The target was a nucleoside triphosphate pyrophosphatase from Hyphomicrobiales.

Target sequence: MSLWRLPEPLILASGSSVRRQLLTNAGIPVDVHPANIDERAIEKSASDLSPPQLAARLAHAKGEHVAQQFPSRVVLAADQTMACGDRVYHKPTDLAAAHAQITSLLGRTHELHAAIALFANGRCVFEGCETARLTMRDATPDFVGRYLDLAGEKVFTSVGGYQLEGIGVQLFEKIEGDYFTILGLPLLPLLKFLQSKQYVVA

Starting nanobody, numbered sequentially along its chain: EVQLVESGGGQVETGGSLRLSCQASGSISDLKIIAWFRQRPGKEREFVATIPSSGSSGTYGSSVKGRFTISRDNAKSTVYLQMNSLKPEDTAVYYCYARRTGDSSWGQGTQVTVSS

This is the structural model for those sequences.
């Protein structure tokens, strides 16, 4: 017996293994179809958007692109942005950039904005964005170097240069917000909507 | 342990320029991280700039972006910080930082003073 009520799996318009795992662990079967859109072009054309607005815009664009290919399916897209003060952060491209990025966050609070857009019958039927606030502990550039030695290349797959579910937890003093939101998916609001539509058992 | 020696500090007027050098005791092409930090009076040490071993493009702290340029000369085992459009807020001791796996080093620092 499954809690998922539709005949076909949910389409996930994301290549994130973490988002896929969160959904499958929650009993939602998933078919992965990453969106093929120019995210940088969208970001440039939307330079006046706040970080959460940008995450929402990118999630919607990804979902719309994939939903056009699968108009009879339910399609979920997501995006996550990170900000601290006036600065928006991106995935680090190399070890020196990762070190600089994490060092700039020490002793400060940054925000993660995780957005979703859900499409049914080719139309957007739900949008959500949740925010988490994470405070990094006081530490030294030397500690960040030691962290990066242990974390390895996985740091390049995450916008903050860390993975909270692994040794990245050692970077933090305080975490405010939903664990799933931090990992890149506002799962609880999504589940509430899916239940309201009888896509998942209520 | 890599030994690092900074030079090029001094006094300069607002709007002026200085070029800092960091001489390493060995090859810098193998270093995982090489960076400049600074400590302003009464403040904690803060990130200024870094440059990857494989690239020519630096990463900069927000207060210096557009004004400072980091570069490297692997043949001379030297990293440079070109500081333009200097402000009184740039007054600090500037430190060179380098890291290999399991090992890191700081230089002794060089004083930069920007007068009004």

None of these binders was made or assayed; all structures and effects on binding are predictions.

## Mutant 1: T50I/Y97R

In the starting nanobody, the first template, T50 in CDR2 rested against target A96, and Y97 in CDR3 hydrogen-bonded to target D142. With T50I/Y97R, predicted affinity fell sharply. No reliable binding mode emerged, and the loss could not be assigned to either mutation from this pair alone.

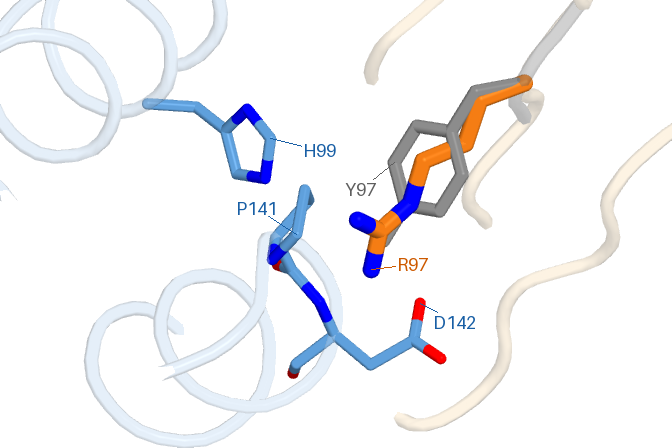
Y97R laid onto the template's pose near target H99, P141 and D142, with the old side chain gray, the new one orange and target residues blue. Dashes in these pictures mark polar contacts in a single prediction; some don't hold up in repeat predictions, and the text doesn't count them.

## Mutant 2: I33R/Y97D

I33R/Y97D put charges in place of the CDR1 isoleucine that touched target H99 and the tyrosine bonded to target D142. The mutant ranked far lower, and its placement was uncertain. An aspartate could have repelled target D142, while arginine may have fitted poorly in the space of a compact nonpolar residue.

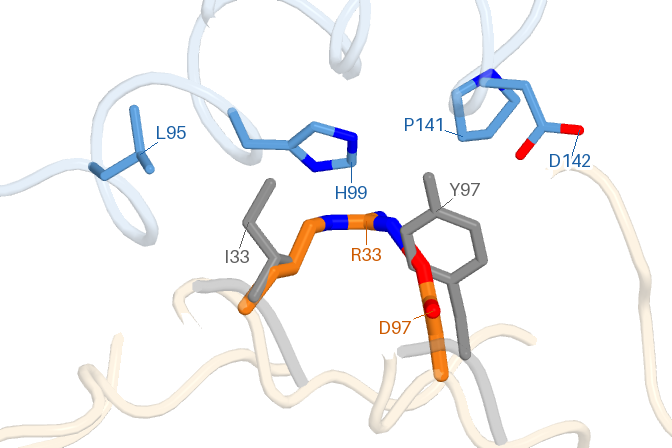
I33R/Y97D superimposed on the template's pose, with target L95, H99, P141 and D142.

## Mutant 3: Y97S

Y97S kept a hydroxyl but removed the ring that had carried it to target D142. Computed binding went down steeply, leaving no well-defined complex. Serine was probably too short to reach the target or fill the vacated space. Losing this tyrosine could therefore have been enough to account for both earlier results.

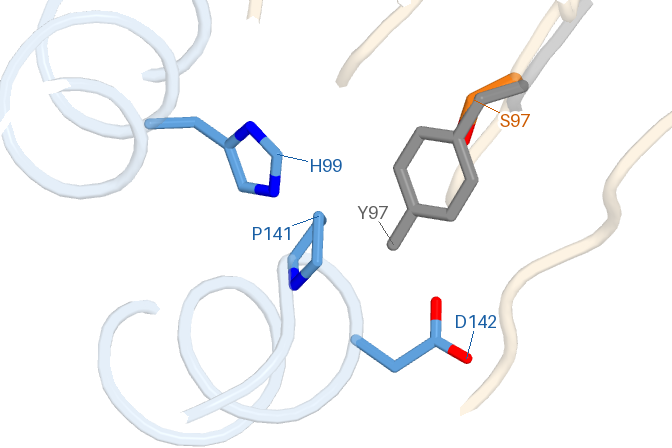
Y97S beside target H99, P141 and D142.

## Mutant 4: P52S/G102A

P52S/G102A altered a CDR2 proline lying against target loop residue D94 and a CDR3 glycine whose backbone hydrogen-bonded to target D149. The predicted effect was positive, and this mutant became the template. Binder S52 only grazed target D94 and A96, while A102 kept the backbone bond. The contacts did not explain the gain; either mutation might have shifted the preferred shape of its loop.

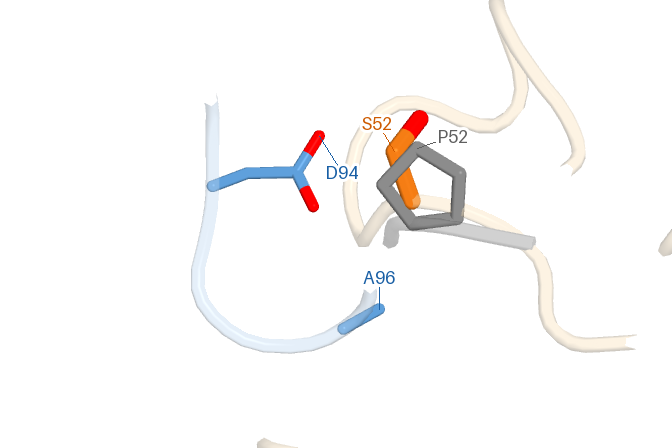
P52S with target D94 and A96.

## Mutant 5: T59Y

T59Y enlarged a CDR2 residue that had only marginal contact with target A97 and A100. Predicted affinity rose, and the mutation was carried forward. The tyrosine lay against target D94, A96 and A97 and formed hydrogen bonds to T93 and D94. Its length apparently let it cover the start of a target helix while reaching polar groups in the adjoining loop.

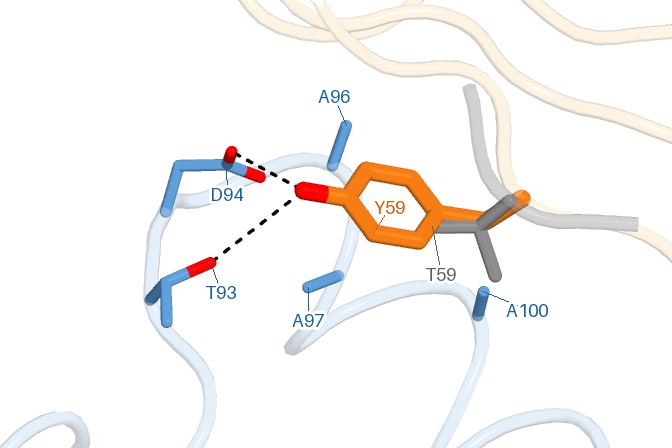
T59Y among target T93, D94, A96, A97 and A100.

## Mutant 6: R99L

In the template, CDR3 residue R99 formed salt bridges with target D142 and D149 and lay along G145 and R146, close to the latter's positive charge. R99L ranked lower. Leucine retained only the contact with target G145, suggesting that relief from charge repulsion did not repay the lost salt bridges and packing.

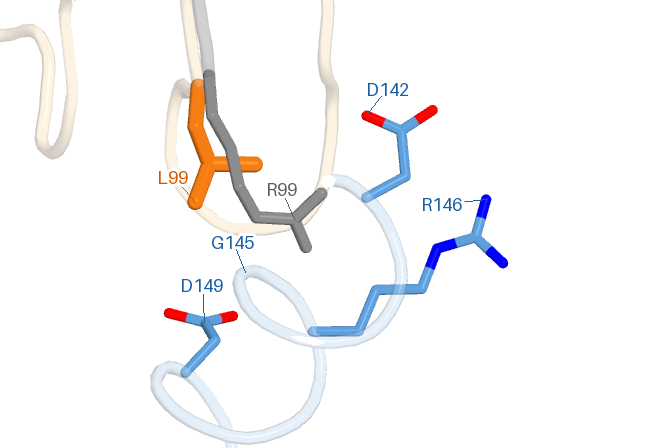
R99L facing target D142, G145, R146 and D149.

## Mutant 7: I33D/T50V

Binder I33 touched target L95 and H99, and binder T50 touched target A96. Predicted affinity was far lower for I33D/T50V, which could not be placed reliably. Valine is close to threonine in shape, so the cost of burying a carboxylate beside target L95 seemed the likelier cause, although the mutations were not separated.

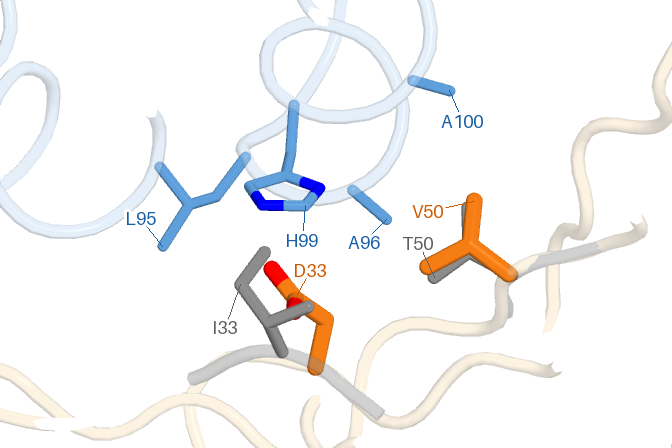
I33D/T50V overlaid on the template's pose near target L95, A96, H99 and A100.

## Mutant 8: I33H/S52Y

I33H/S52Y introduced rings where isoleucine had met target L95 and H99 and where serine had brushed target D94 and A96. The predicted effect was strongly negative. No convincing complex remained to inspect. Histidine may have been too polar for its site, or tyrosine too large for the space around the serine.

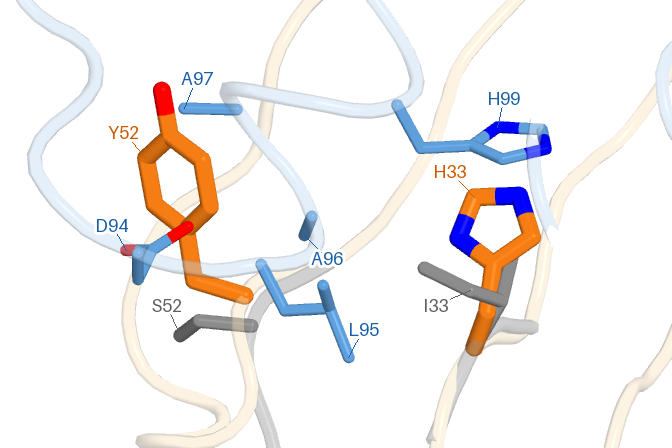
I33H/S52Y laid onto the template's pose, with target D94, L95, A96, A97 and H99.

## Mutant 9: I33L/R99E

I33L/R99E moved the branch point of the side chain touching target L95 and H99, and reversed the charge that bridged target D142 and D149. Computed binding went far down, with no dependable pose. Repulsion between glutamate and the two aspartates was a plausible cause, so the result said little about leucine itself.

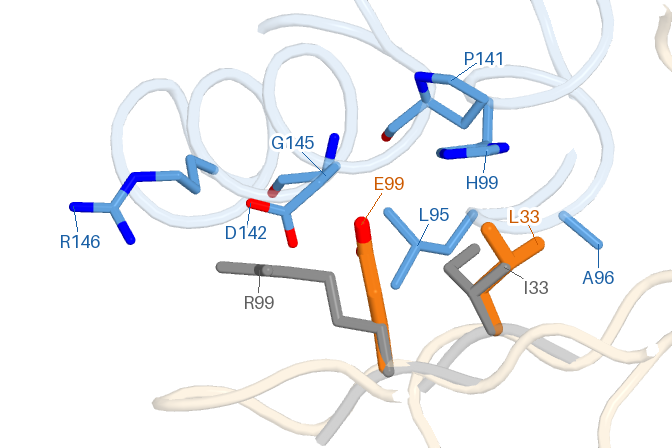
I33L/R99E superimposed on the template's pose, with target residues including L95, H99, D142, G145 and R146.

## Mutant 10: S52G/Y59M

S52G/Y59M removed the serine side chain near target D94 and A96 and replaced the tyrosine bonded to target T93 and D94. Predicted affinity fell. Glycine stayed in faint contact, while methionine settled against target A97, A100 and Q101, without the bonds to the loop. Their loss may have contributed. Binder R99 also no longer lay close to the charge of target R146, but any benefit was evidently outweighed.

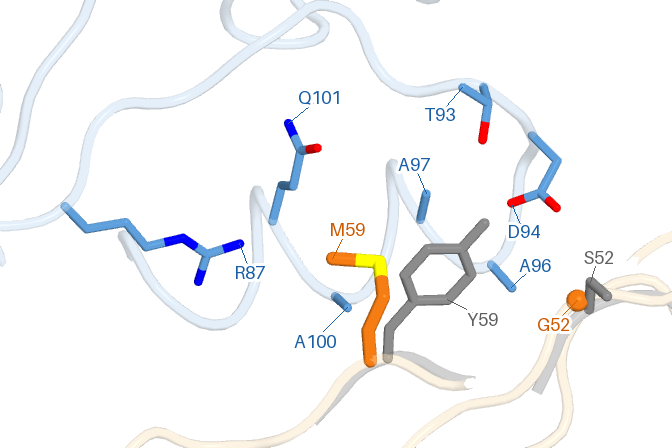
S52G/Y59M with target residues including T93, D94, A96, A97, A100 and Q101.

## Mutant 11: S52G

S52G alone changed the residue that skimmed target D94 and A96, leaving binder Y59 intact. It ranked lower than the template. The same light contacts persisted and offered no explanation, though glycine may have loosened CDR2. The preceding loss therefore could not be blamed on methionine alone.

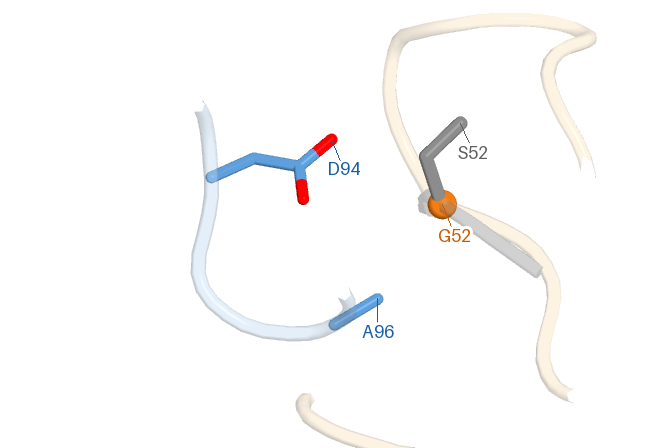
S52G next to target D94 and A96.

## Mutant 12: I51V/S104K

I51V/S104K shortened a CDR2 residue in slight contact with target A96 and replaced the CDR3 serine hydrogen-bonded to target D142. Predicted affinity was much lower. Valine kept the slight contact, and lysine lay against target D142 in a salt bridge, so the contacts left the loss unexplained. Desolvating and ordering the lysine may have been costly, or valine may have weakened the nanobody's internal packing.

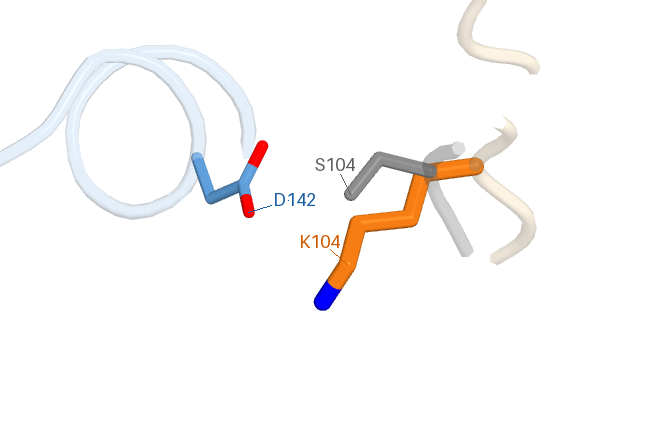
S104K beside target D142.

## Mutant 13: R99Y

R99Y exchanged the arginine that bridged target D142 and D149, near target R146, for a neutral aromatic residue. Computed binding went up, making this the new template. Tyrosine lay across target G145, R146 and D149, hydrogen-bonding to D149 and the R146 backbone. Binder Y97 gained bonds to the backbone of target P141 and D142, and the backbone of binder A102 gained one to target R146.

A glycine leaves an open patch on a helix, well suited to a flat ring. Like leucine, tyrosine removed the repulsion, but it also kept broad packing and a polar link, which probably made the difference.

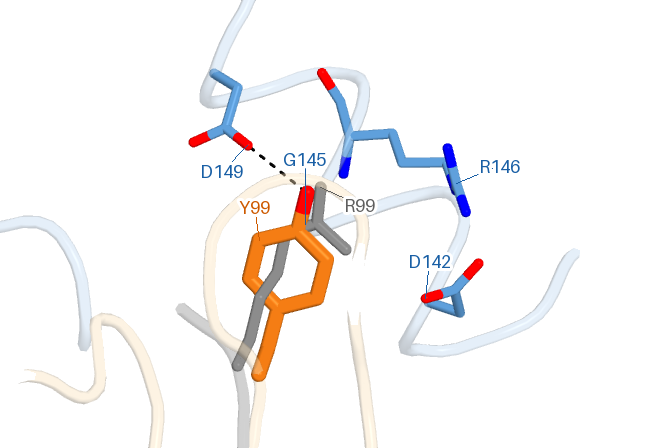
R99Y with target D142, G145, R146 and D149.

## Mutant 14: T50I

T50I, now on its own, placed a larger nonpolar side chain where threonine met target A96. Predicted affinity was essentially unchanged, and the template kept threonine. Isoleucine reached target H99 as well as A96, and binder F47 gained contact with target T103, but binder Y99 lost its bond to the target R146 backbone. These shifts may have cancelled. The tolerance also pointed to Y97R as the main liability in mutant 1.

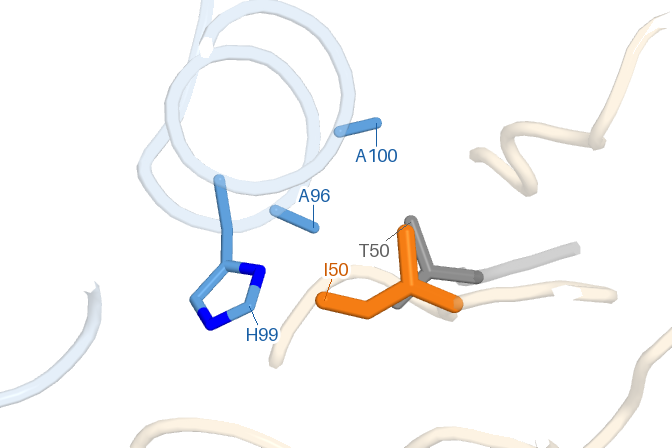
T50I near target A96, H99 and A100.

## Mutant 15: Y97W/T101S

Binder Y97 now rested on target P141 and bonded to the backbone of P141 and D142, while binder T101, also in CDR3, scarcely reached target D149. Y97W/T101S ranked higher and became the template.

Tryptophan spanned target H99 and P141, and serine remained peripheral. Binder F47 gained contact with target T103, whereas binder K32 and I33 left target L95, and binder Y99 lost its bond to the target R146 backbone. The broad indole, touching two helices at once, probably outweighed the lost hydrogen bonds, although a contribution from T101S could not be excluded.

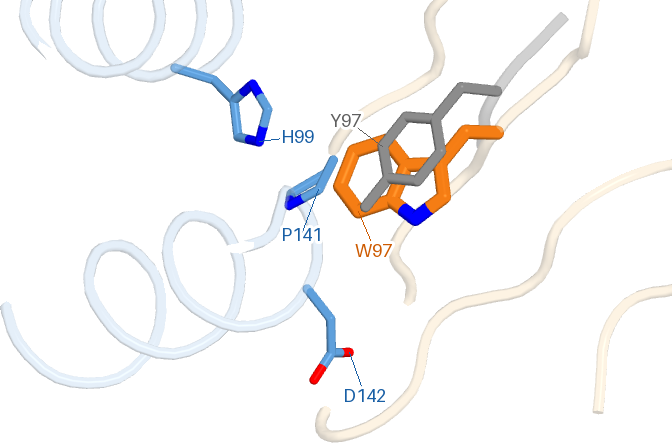
Y97W with target H99, P141 and D142.

## Mutant 16: D103N/S104T

D103N/S104T neutralized a CDR3 aspartate at the fringe of target D142 and R146 and added a methyl group to the serine that touched and bonded to D142. The predicted effect was about neutral, and neither mutation was retained. Asparagine made no persistent contact, while threonine preserved both interactions with target D142, suggesting that either small hydroxyl residue could serve.

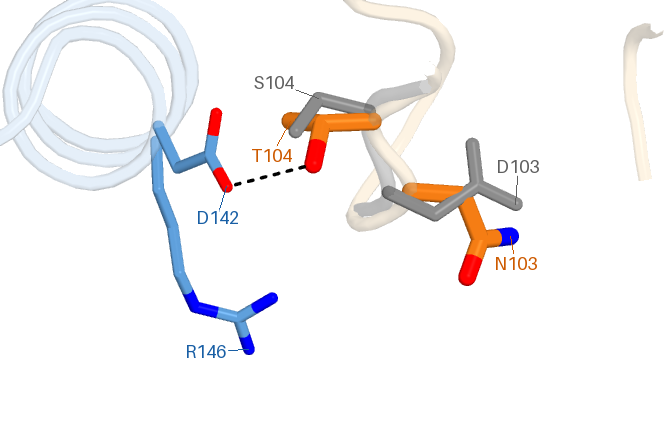
D103N/S104T near target D142 and R146.

## Mutant 17: W97V

W97V replaced the indole spanning target H99 and P141 with a small branched side chain. Predicted affinity fell a long way. Valine made only glancing contact with target D142, and the interface rearranged. Binder I33 traded target H99 for L95 and G145, binder K32 regained target L95 but lost a salt bridge to D149, and binder F47 left target A100. Nonpolar character without sufficient size was apparently inadequate here.

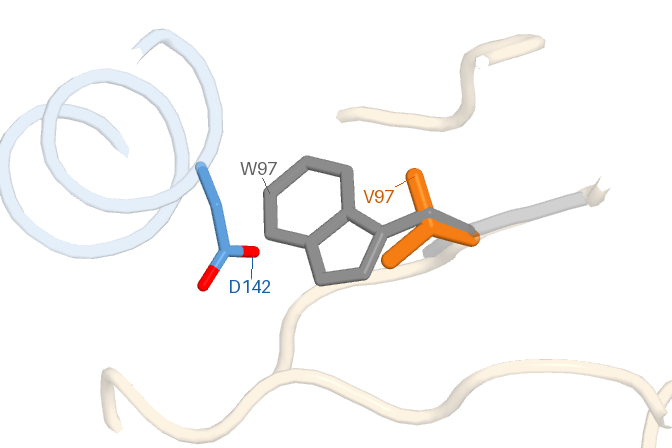
W97V beside target D142, with the template laid onto the mutant's pose.

## Mutant 18: W97R

W97R put a long, positive side chain in place of the ring touching target H99 and P141. This mutant ranked far lower and had no trustworthy pose. Although target D142 was a potential charge partner, flexible arginine probably could not reproduce the packing of an aromatic ring.

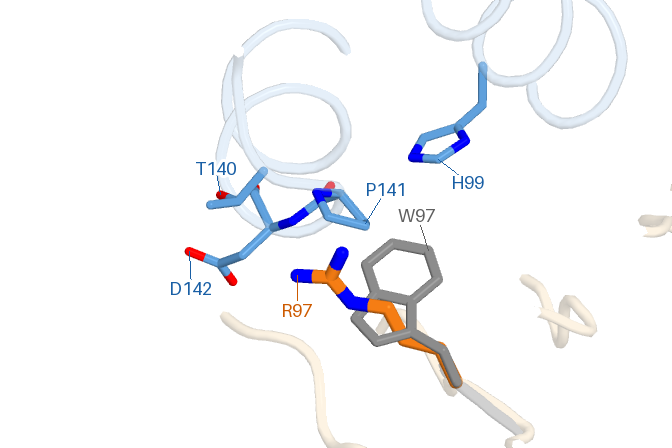
W97R overlaid on the template's pose, with target H99, T140, P141 and D142.

## The final design and its target

The best design was mutant 15, which carried P52S/T59Y/Y97W/R99Y/T101S/G102A. It ranked far higher than the starting nanobody, and its interface was predicted with confidence.

Final sequence: EVQLVESGGGQVETGGSLRLSCQASGSISDLKIIAWFRQRPGKEREFVATISSSGSSGYYGSSVKGRFTISRDNAKSTVYLQMNSLKPEDTAVYYCWAYRSADSSWGQGTQVTVSS

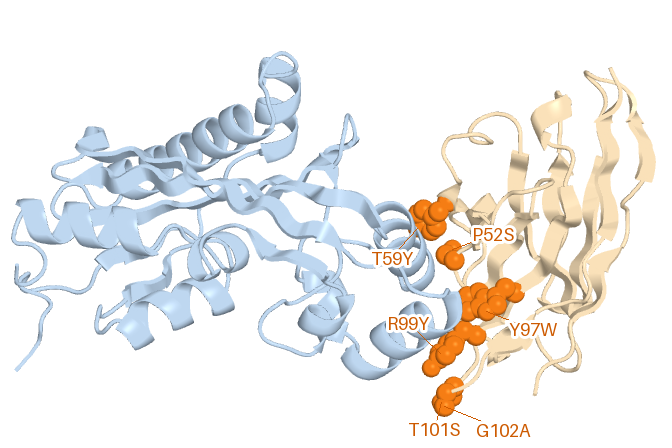
The final complex, with the target pale blue, the binder pale orange and side chains that differ from the start as orange spheres.

The predictions favored aromatic side chains across this largely helical site. Binder position 97 called for a large ring against target H99 and P141, with tryptophan in the best design. Tyrosine suited binder position 99, covering target G145 and R146 while bonding to D149, and binder position 59, covering target A96 and A97 while bonding to D94.

Around these rings, binder I33 met target H99, framework F37 and W106 met target P141, and framework F47 met target A100 and T103. Binder K32 paired with target D149, and the backbone of binder A102 bonded to target R146. The framework residues and K32 were never varied. Serine was preferred to glycine at binder position 52, threonine or isoleucine served at 50, and a small hydroxyl residue fitted at 104.

The predictions argued against small or charged residues at binder position 97 and leucine at 99. Less certainly, because the evidence came from paired mutations, they disfavored charged or polar replacements for binder I33, glutamate at 99 and lysine at 104. Despite the site's aspartates, they favored neutral rings and well-placed hydroxyls over added positive charge.